Designing a minibinder for UPF0122 protein GX090_05970

The target is UPF0122 protein GX090_05970 from a Bacillota bacterium.

Target sequence: MDNRTRLILLYDFYGPLLTDRQRELFELHHQYDLSLGEIAENFQISRQAVHDLLRRTVSQLHHYEEKLQLMVKHFQRQALLQQLEQALAGGNVDAARALAGQLKNS

Starting binder: MEYLSDEEIEKKEEVFEEEYKKYYDEIKESAKDEDGDPEGDYEDQEKKLKKFKEKVNKAEDKLLEEYIDELLRRR

This is the structural model for those sequences.
Amino acid sequence: MDNRTRLILLYDFYGPLLTDRQRELFELHHQYDLSLGEIAENFQISRQAVHDLLRRTVSQLHHYEEKLQLMVKHFQRQALLQQLEQALAGGNVDAARALAGQLKNS
Amino acid sequence: MEYLSDEEIEKKEEVFEEEYKKYYDEIKESAKDEDGDPEGDYEDQEKKLKKFKEKVNKAEDKLLEEYIDELLRRR
Repeated sequence: MDNRTRLILLYDFYGPLLTDRQRELFELHHQYDLSLGEIAENFQISRQAVHDLLRRTVSQLHHYEEKLQLMVKHFQRQALLQQLEQALAGGNVDAARALAGQLKNS
Repeated sequence: MEYLSDEEIEKKEEVFEEEYKKYYDEIKESAKDEDGDPEGDYEDQEKKLKKFKEKVNKAEDKLLEEYIDELLRRR
């Protein structure tokens, strides 16, 4: 997974924990592809201030994942769930029940 | 025991994904309405992180258990 895709996923999980300004600037830059200069003009702040705020925002998103691990847990569970679904489709009920136990304890 | 067909599993997966997104969106909106600044006092931040994690885990655990139970239900 490339760094841009990971960053957007971190934002999907932890965006609610950011300030309104951080969310707006993150979305303008990473989702609407505005340059730092364009964002700086929109909010009447320096390009350096935009860069520093976005850098801080990215650092906070990584920090939240380090503390909470909600994203890694979600994807680990999704992989196990897919294995459970495949086991059921293949008629392997014993494997599906084992995976269900693993999922419920995860 | 009667196995679910591929089509039945796919349909249940679609319903689960829709319910998961709906509950997750509700959690995200609730977190935005929380009092306090996410960058405020370190004690307030830790309480907000703990509460956020608890809300997400509770919703995900509930949805996942309901889905697994439905997939394993005898017909």

All structures and binding effects here come from computation, not experiment.

Binder K28 touches target P16, K32 touches target R23, E39 pairs with target R56, and F52 rests on target Y14, P16, L17 and L70. Do K28T, K32M, E39R and F52L improve on the starting affinity? Prediction: no, far poorer affinity. No reliable pose emerges. Lost ring packing and a reversed charge are both plausible causes.

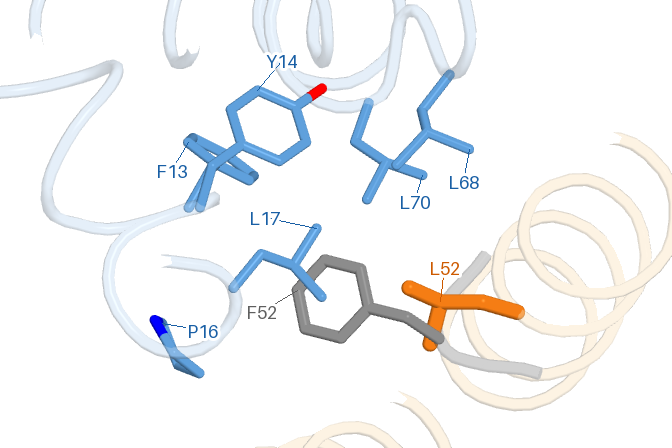
Binder F52L near target Y14, P16, L17 and L70, with the old side chain gray, the new orange and target residues blue. Each close-up shows one of several predicted models, with close polar atoms joined by dashes; some don't hold up in repeat predictions, and the text doesn't count them.

Binder Y3 touches target V93, N57 hydrogen-bonds to target K73, and I68 meets target L84, A100, L103 and K104. Are Y3F, F52Y, N57E and I68F likely to strengthen binding? Prediction: no, they probably weaken it. Y52 bonds to the backbone of target F13 and E57 pairs with target K73, but binder L64 and D69 lose contacts, perhaps displaced by the bulkier F68.

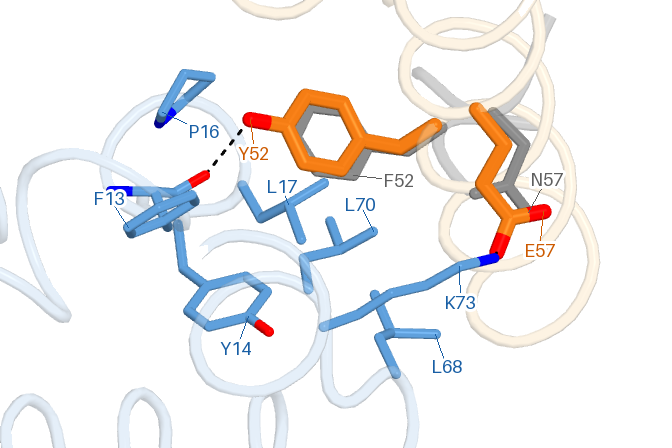
F52Y and N57E with target F13, P16, L17, L70 and K73.

Binder D37 has no stable partner, E60 grazes target H74 and R77, and E39 and D69 pair with target R56 and K104. What happens to affinity with D37N, E39K, E60D and D69P? Prediction: it falls sharply. The binder has no dependable placement. Two salt bridges become impossible, and proline may disrupt the second helix.

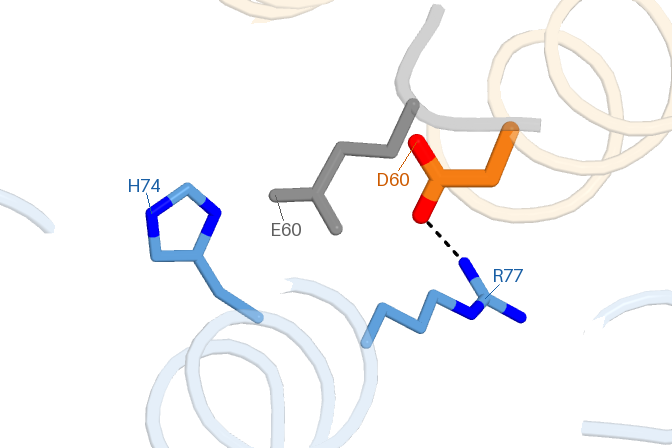
E60D with target H74 and R77.

Binder L49 contacts target L17, Y64, K67 and L68, near F52; K53 touches target L68, and L72 touches target L88. Suppose L49M, F52E, K53R and L72I are introduced. What happens to binding? Prediction: it probably weakens greatly. No convincing complex forms, possibly because E52 brings a charge to a hydrophobic patch.

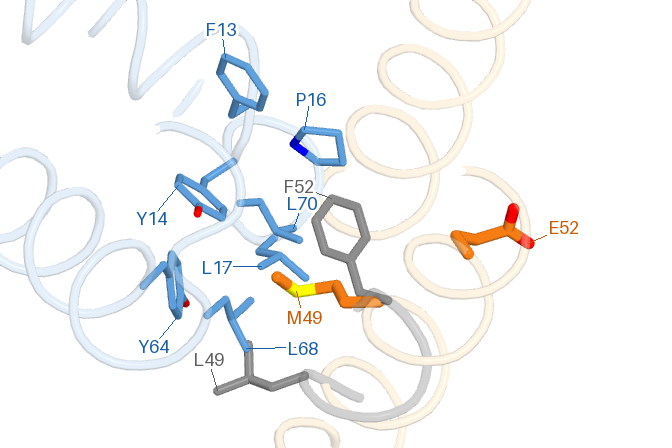
F52E and L49M, laid onto the earlier pose, with target L17, Y64, L68 and L70.

Binder I9 leans on target E85, and L49 on the patch around target L68. Is I9A with L49K a neutral change? Prediction: no, it's detrimental. A9 loses contact, K49 keeps only target Y64 and L68, and binder E46 parts from target K67. A lysine near that lysine may be unwelcome.

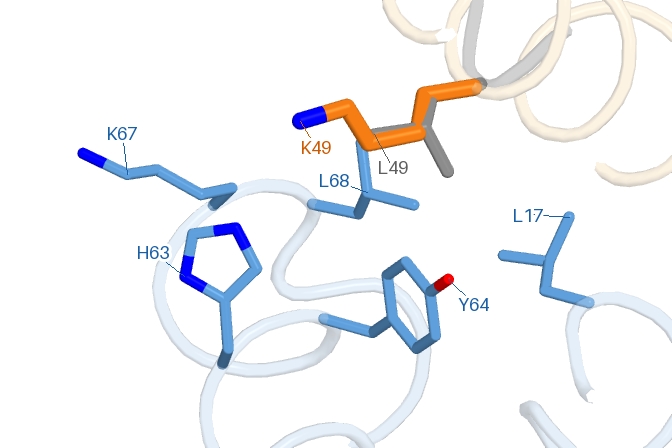
L49K with target L17, Y64, K67 and L68.

Binder E13 sits near the like-charged target E85, Y24 touches target F13, and P38 brushes target L17 and T19. Do E13P, Y24P and P38I give better affinity than the running best? Prediction: no, about equal affinity. The pose shifts and none of the new residues holds a contact. Relief of repulsion might offset the lost packing.

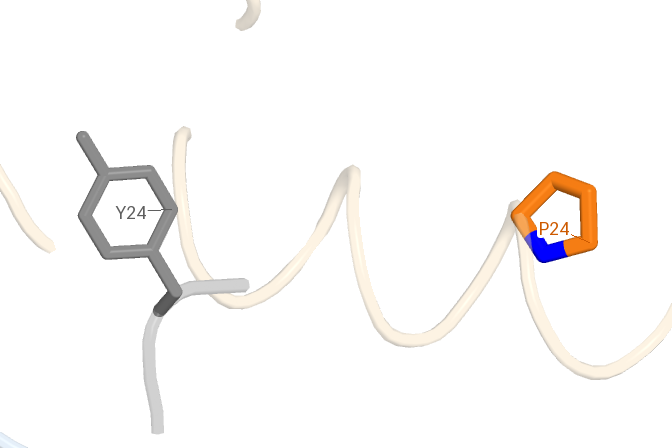
Y24P, with the old binder laid onto the new pose and no target residue close enough to draw.

Binder F16 rests on target L81, and D69 pairs with target K104. Are F16L and D69G likely to strengthen binding? Prediction: no, they probably weaken it. Both contacts disappear and the binder moves. Leucine has less reach, and glycine may loosen the helix.

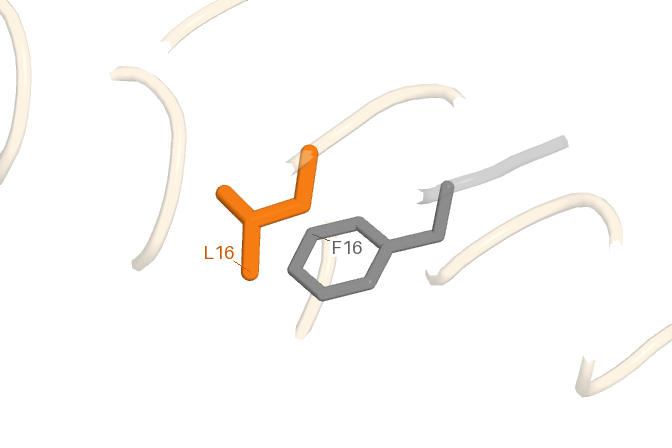
F16L, with the old binder laid onto the new pose and no target residue close enough to draw.

Binder Y3 touches target V93, while E13 faces the acidic target E85. What happens to affinity with Y3W and E13R? Prediction: it rises. W3 spans target L88 and V93, and R13 forms a salt bridge with target E85 and a hydrogen bond with target Q78. A broader ring and repulsion turned to attraction could both help. This variant becomes the running best.

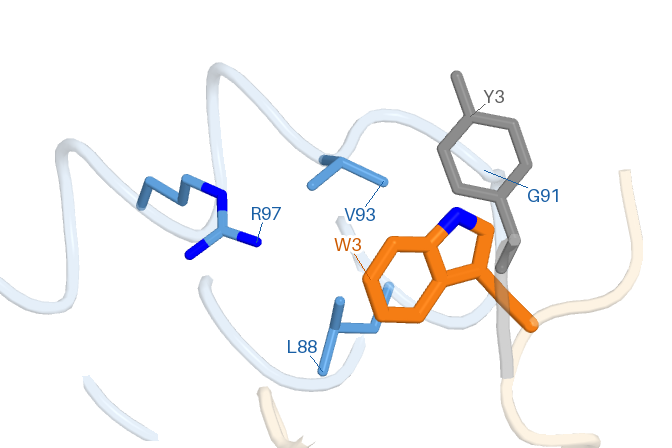
Y3W with target L88, G91, V93 and R97.

Binder F52 covers the patch around target L17, and L71 touches target L88. Suppose F52M and L71Y are introduced. How does binding respond? Prediction: it probably weakens greatly. No trustworthy pose is found. Flexible methionine may replace a flat ring poorly, or tyrosine may crowd target L88.

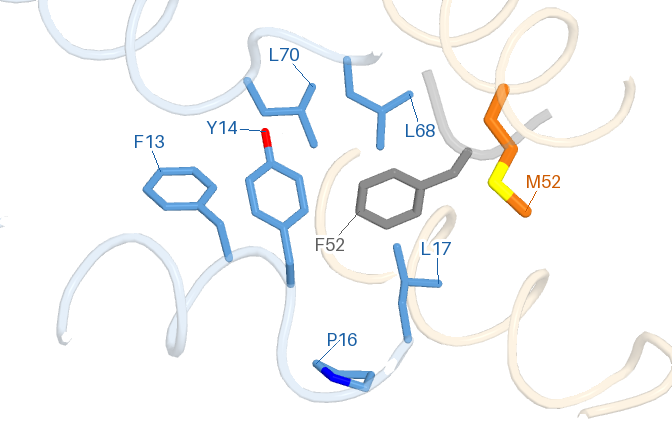
F52M with target Y14, P16, L17 and L70.

Binder Y20 touches target H74, D61 pairs with target R77, Y67 contacts target L81 and E85, and I68 meets target A100, L103 and K104. Are Y20L, D61V, Y67L and I68V neutral together? Prediction: yes, roughly neutral. In a shifted pose, L20 and L67 lose contact, V61 only skims the target, and V68 meets target L84 and A100. New contacts elsewhere may compensate.

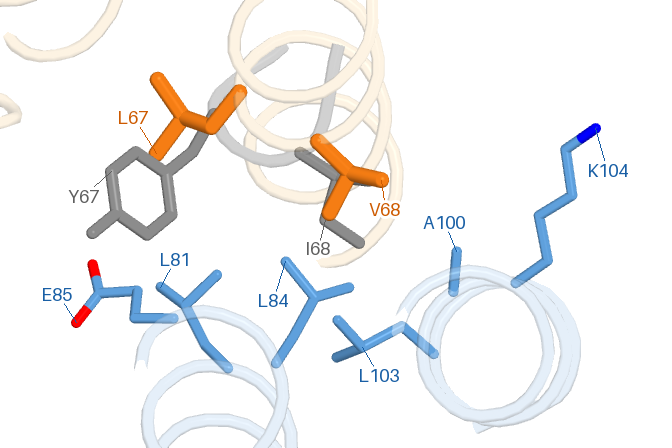
I68V and Y67L with target L81, L84, E85 and A100.

Binder I9 touches target E85 and A89, K28 touches target P16, and L64 lies against target R77, L81 and L103. Do I9V, K28R and L64H give better affinity than the running best? Prediction: no, far poorer affinity. R28 bonds to the backbone of target D12, but V9 loses target A89 and H64 loses target L103. Polar histidine may suit these leucines badly.

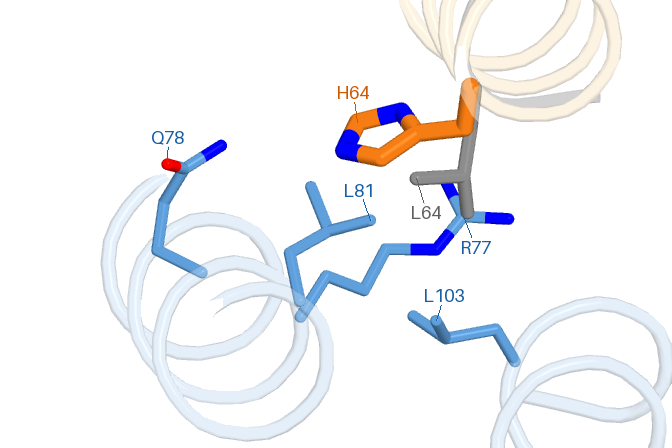
L64H with target R77, L81 and L103.

Binder E46 pairs with target K67, N57 bonds to target K73, and F52 and Y67 cover target L17 and L81 respectively. Are E46F, F52L, N57S and Y67L likely to strengthen binding? Prediction: no, they probably weaken it severely. The binder finds no reliable position. Since Y67L was tolerated in another combination, the missing ring at 52 is a likelier suspect.

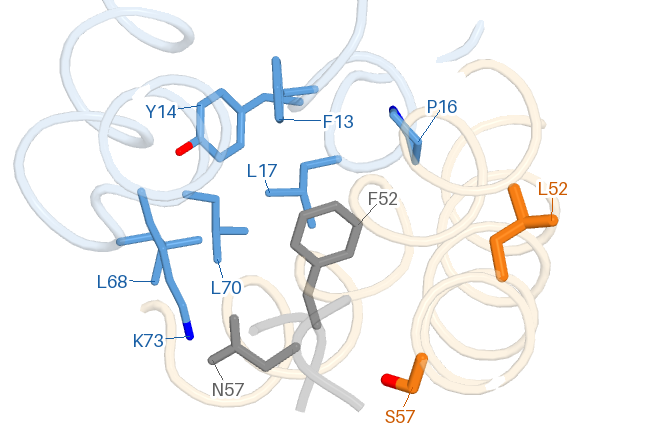
F52L and N57S, laid onto the earlier pose, with target L17, L70 and K73.

Binder K28 touches target P16, and Y67 packs against target L81 and hydrogen-bonds to target E85. What happens to affinity with K28R and Y67K? Prediction: it falls steeply. The pose shifts, K67 scarcely reaches the target, and binder W3 loses its packing. R28 bonds to the backbone of target P16 but approaches target R23, which may repel it.

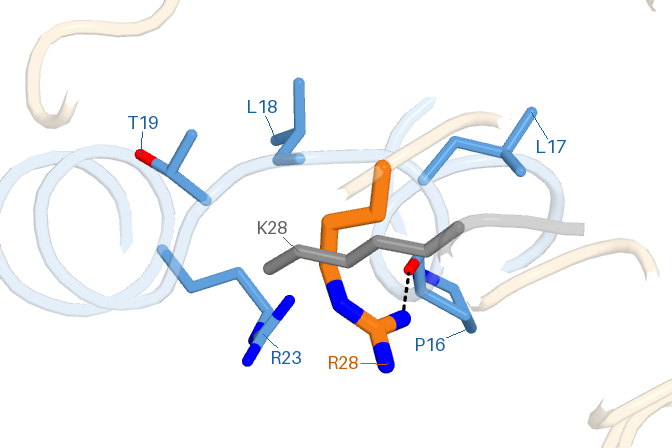
K28R with target P16 and R23, the old binder laid onto the new pose.

Binder M1 has no stable partner, F52 occupies the patch around target L17, E60 bonds to target H74, and D61 pairs with target R77. Suppose M1L, F52Y, E60W and D61K are introduced. What happens to binding? Prediction: it likely improves. Y52 keeps a ring on target L17 and L70 while bonding to the backbone of target F13, and W60 lies against target R77 and L81. Either could contribute, whereas L1 and K61 hold no contact. This is the new running best.

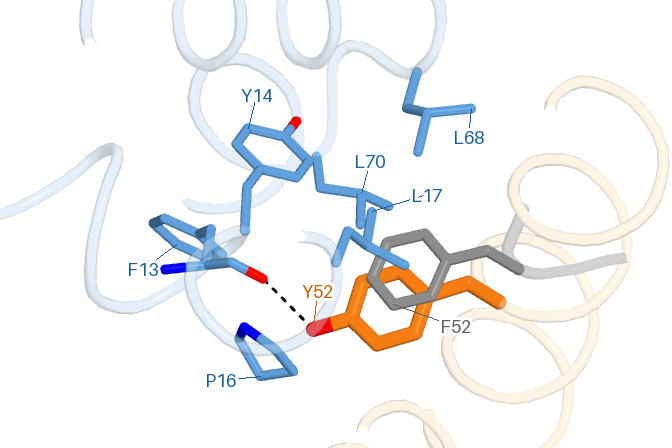
F52Y with target F13, L17 and L70.

Binder E17 bonds to target Q78, Y24 touches target F13, K48 touches target L17, and L49 meets target Y64 and L68. Are E17D, Y24R, K48Y and L49Y neutral together? Prediction: no, they're strongly detrimental. D17 nearly loses target Q78, yet R24 pairs with target D12, Y48 keeps its contact, and Y49 bonds to target Y64. The contacts don't explain so large a drop.

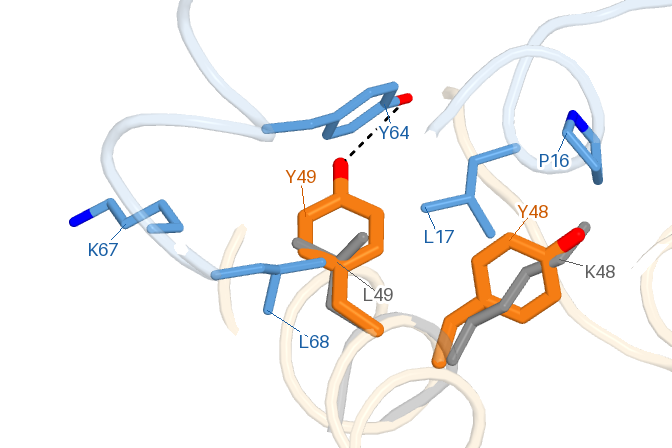
L49Y and K48Y with target L17, Y64 and L68.

Binder Y52 holds target F13, L17 and L70, K53 touches target L68, E65 brushes target K104, and L72 touches target L88. Do Y52L, K53R, E65D and L72M give better affinity than the running best? Prediction: no, far poorer affinity. No credible pose remains. Leucine offers neither ring nor hydroxyl, a plausible cause.

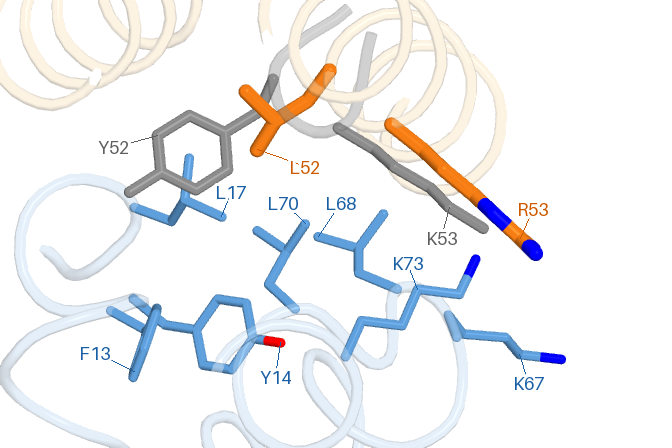
Y52L and K53R with target F13, L17, L68 and L70.

Binder K32 touches target P16 and R23, and W60 covers target R77 and L81. Are K32I and W60E likely to strengthen binding? Prediction: no, they probably weaken it. I32 keeps only target P16, while E60 bonds to target H74 and pairs with target R77. Those polar links may be worth less than tryptophan's broad packing.

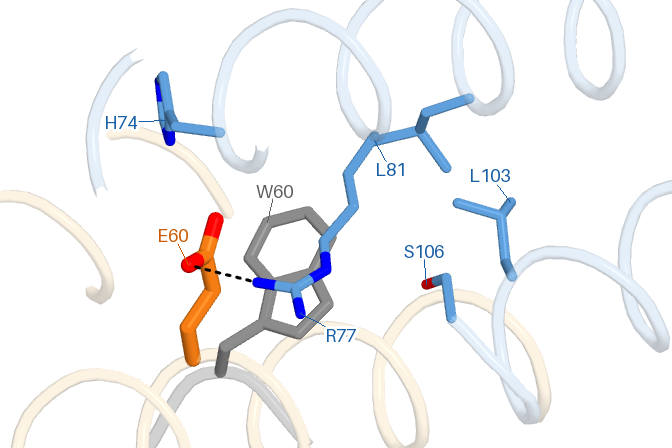
W60E with target H74, R77 and L81.

Binder E2 has no stable partner, L49 touches target Y64 and L68, and N57 bonds to target R77. What happens to affinity with E2P, L49A and N57E? Prediction: it rises. P2 meets target A89, binder W3 gains a backbone hydrogen bond with target L88, A49 keeps both contacts, and E57 forms a salt bridge with target R77. A stiffer loop and the charge pair may both help. These mutations are kept.

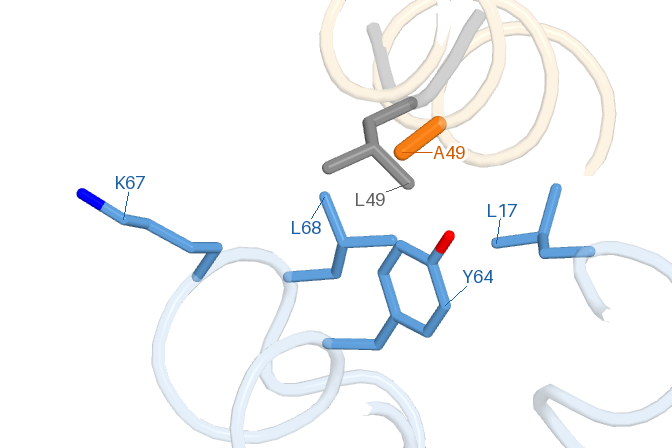
L49A with target L17, Y64, K67 and L68.

This last variant is the best overall, predicted to bind far better than the start. It carries M1L, E2P, Y3W, E13R, L49A, F52Y, N57E, E60W and D61K.

Final binder: LPWLSDEEIEKKREVFEEEYKKYYDEIKESAKDEDGDPEGDYEDQEKKAKKYKEKVEKAWKKLLEEYIDELLRRR

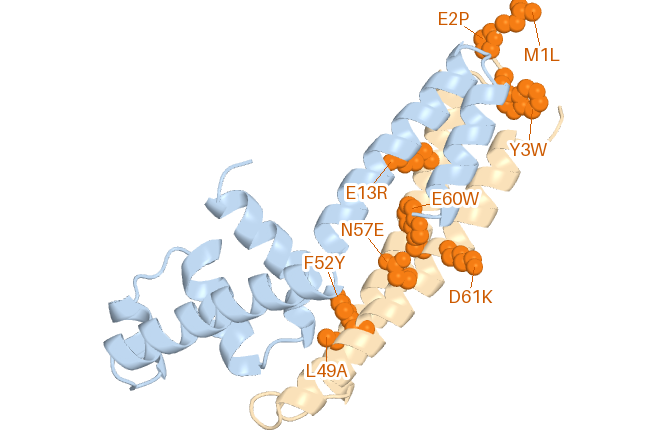
The final complex, with the target pale blue, the binder pale orange and side chains changed from the start as orange spheres.

No mutation was tested alone, so the lessons are inferences. The predictions most consistently favor an aromatic ring at binder position 52, against target P16, L17 and L70: every variant without one loses its reliable pose. Nearby, alanine suffices at 49. Around target R77, they favor an acid at 57 and tryptophan at 60. Further along, they favor arginine at 13 opposite target E85, proline and tryptophan at 2 and 3 against target A89, L88 and V93, and aliphatic residues at 64 and 68 against target L103.

The predictions argue against non-aromatic residues at binder position 52 and, more tentatively, against arginine at 28, lysine or tyrosine at 49, histidine at 64, lysine at 67, and proline or glycine at 69.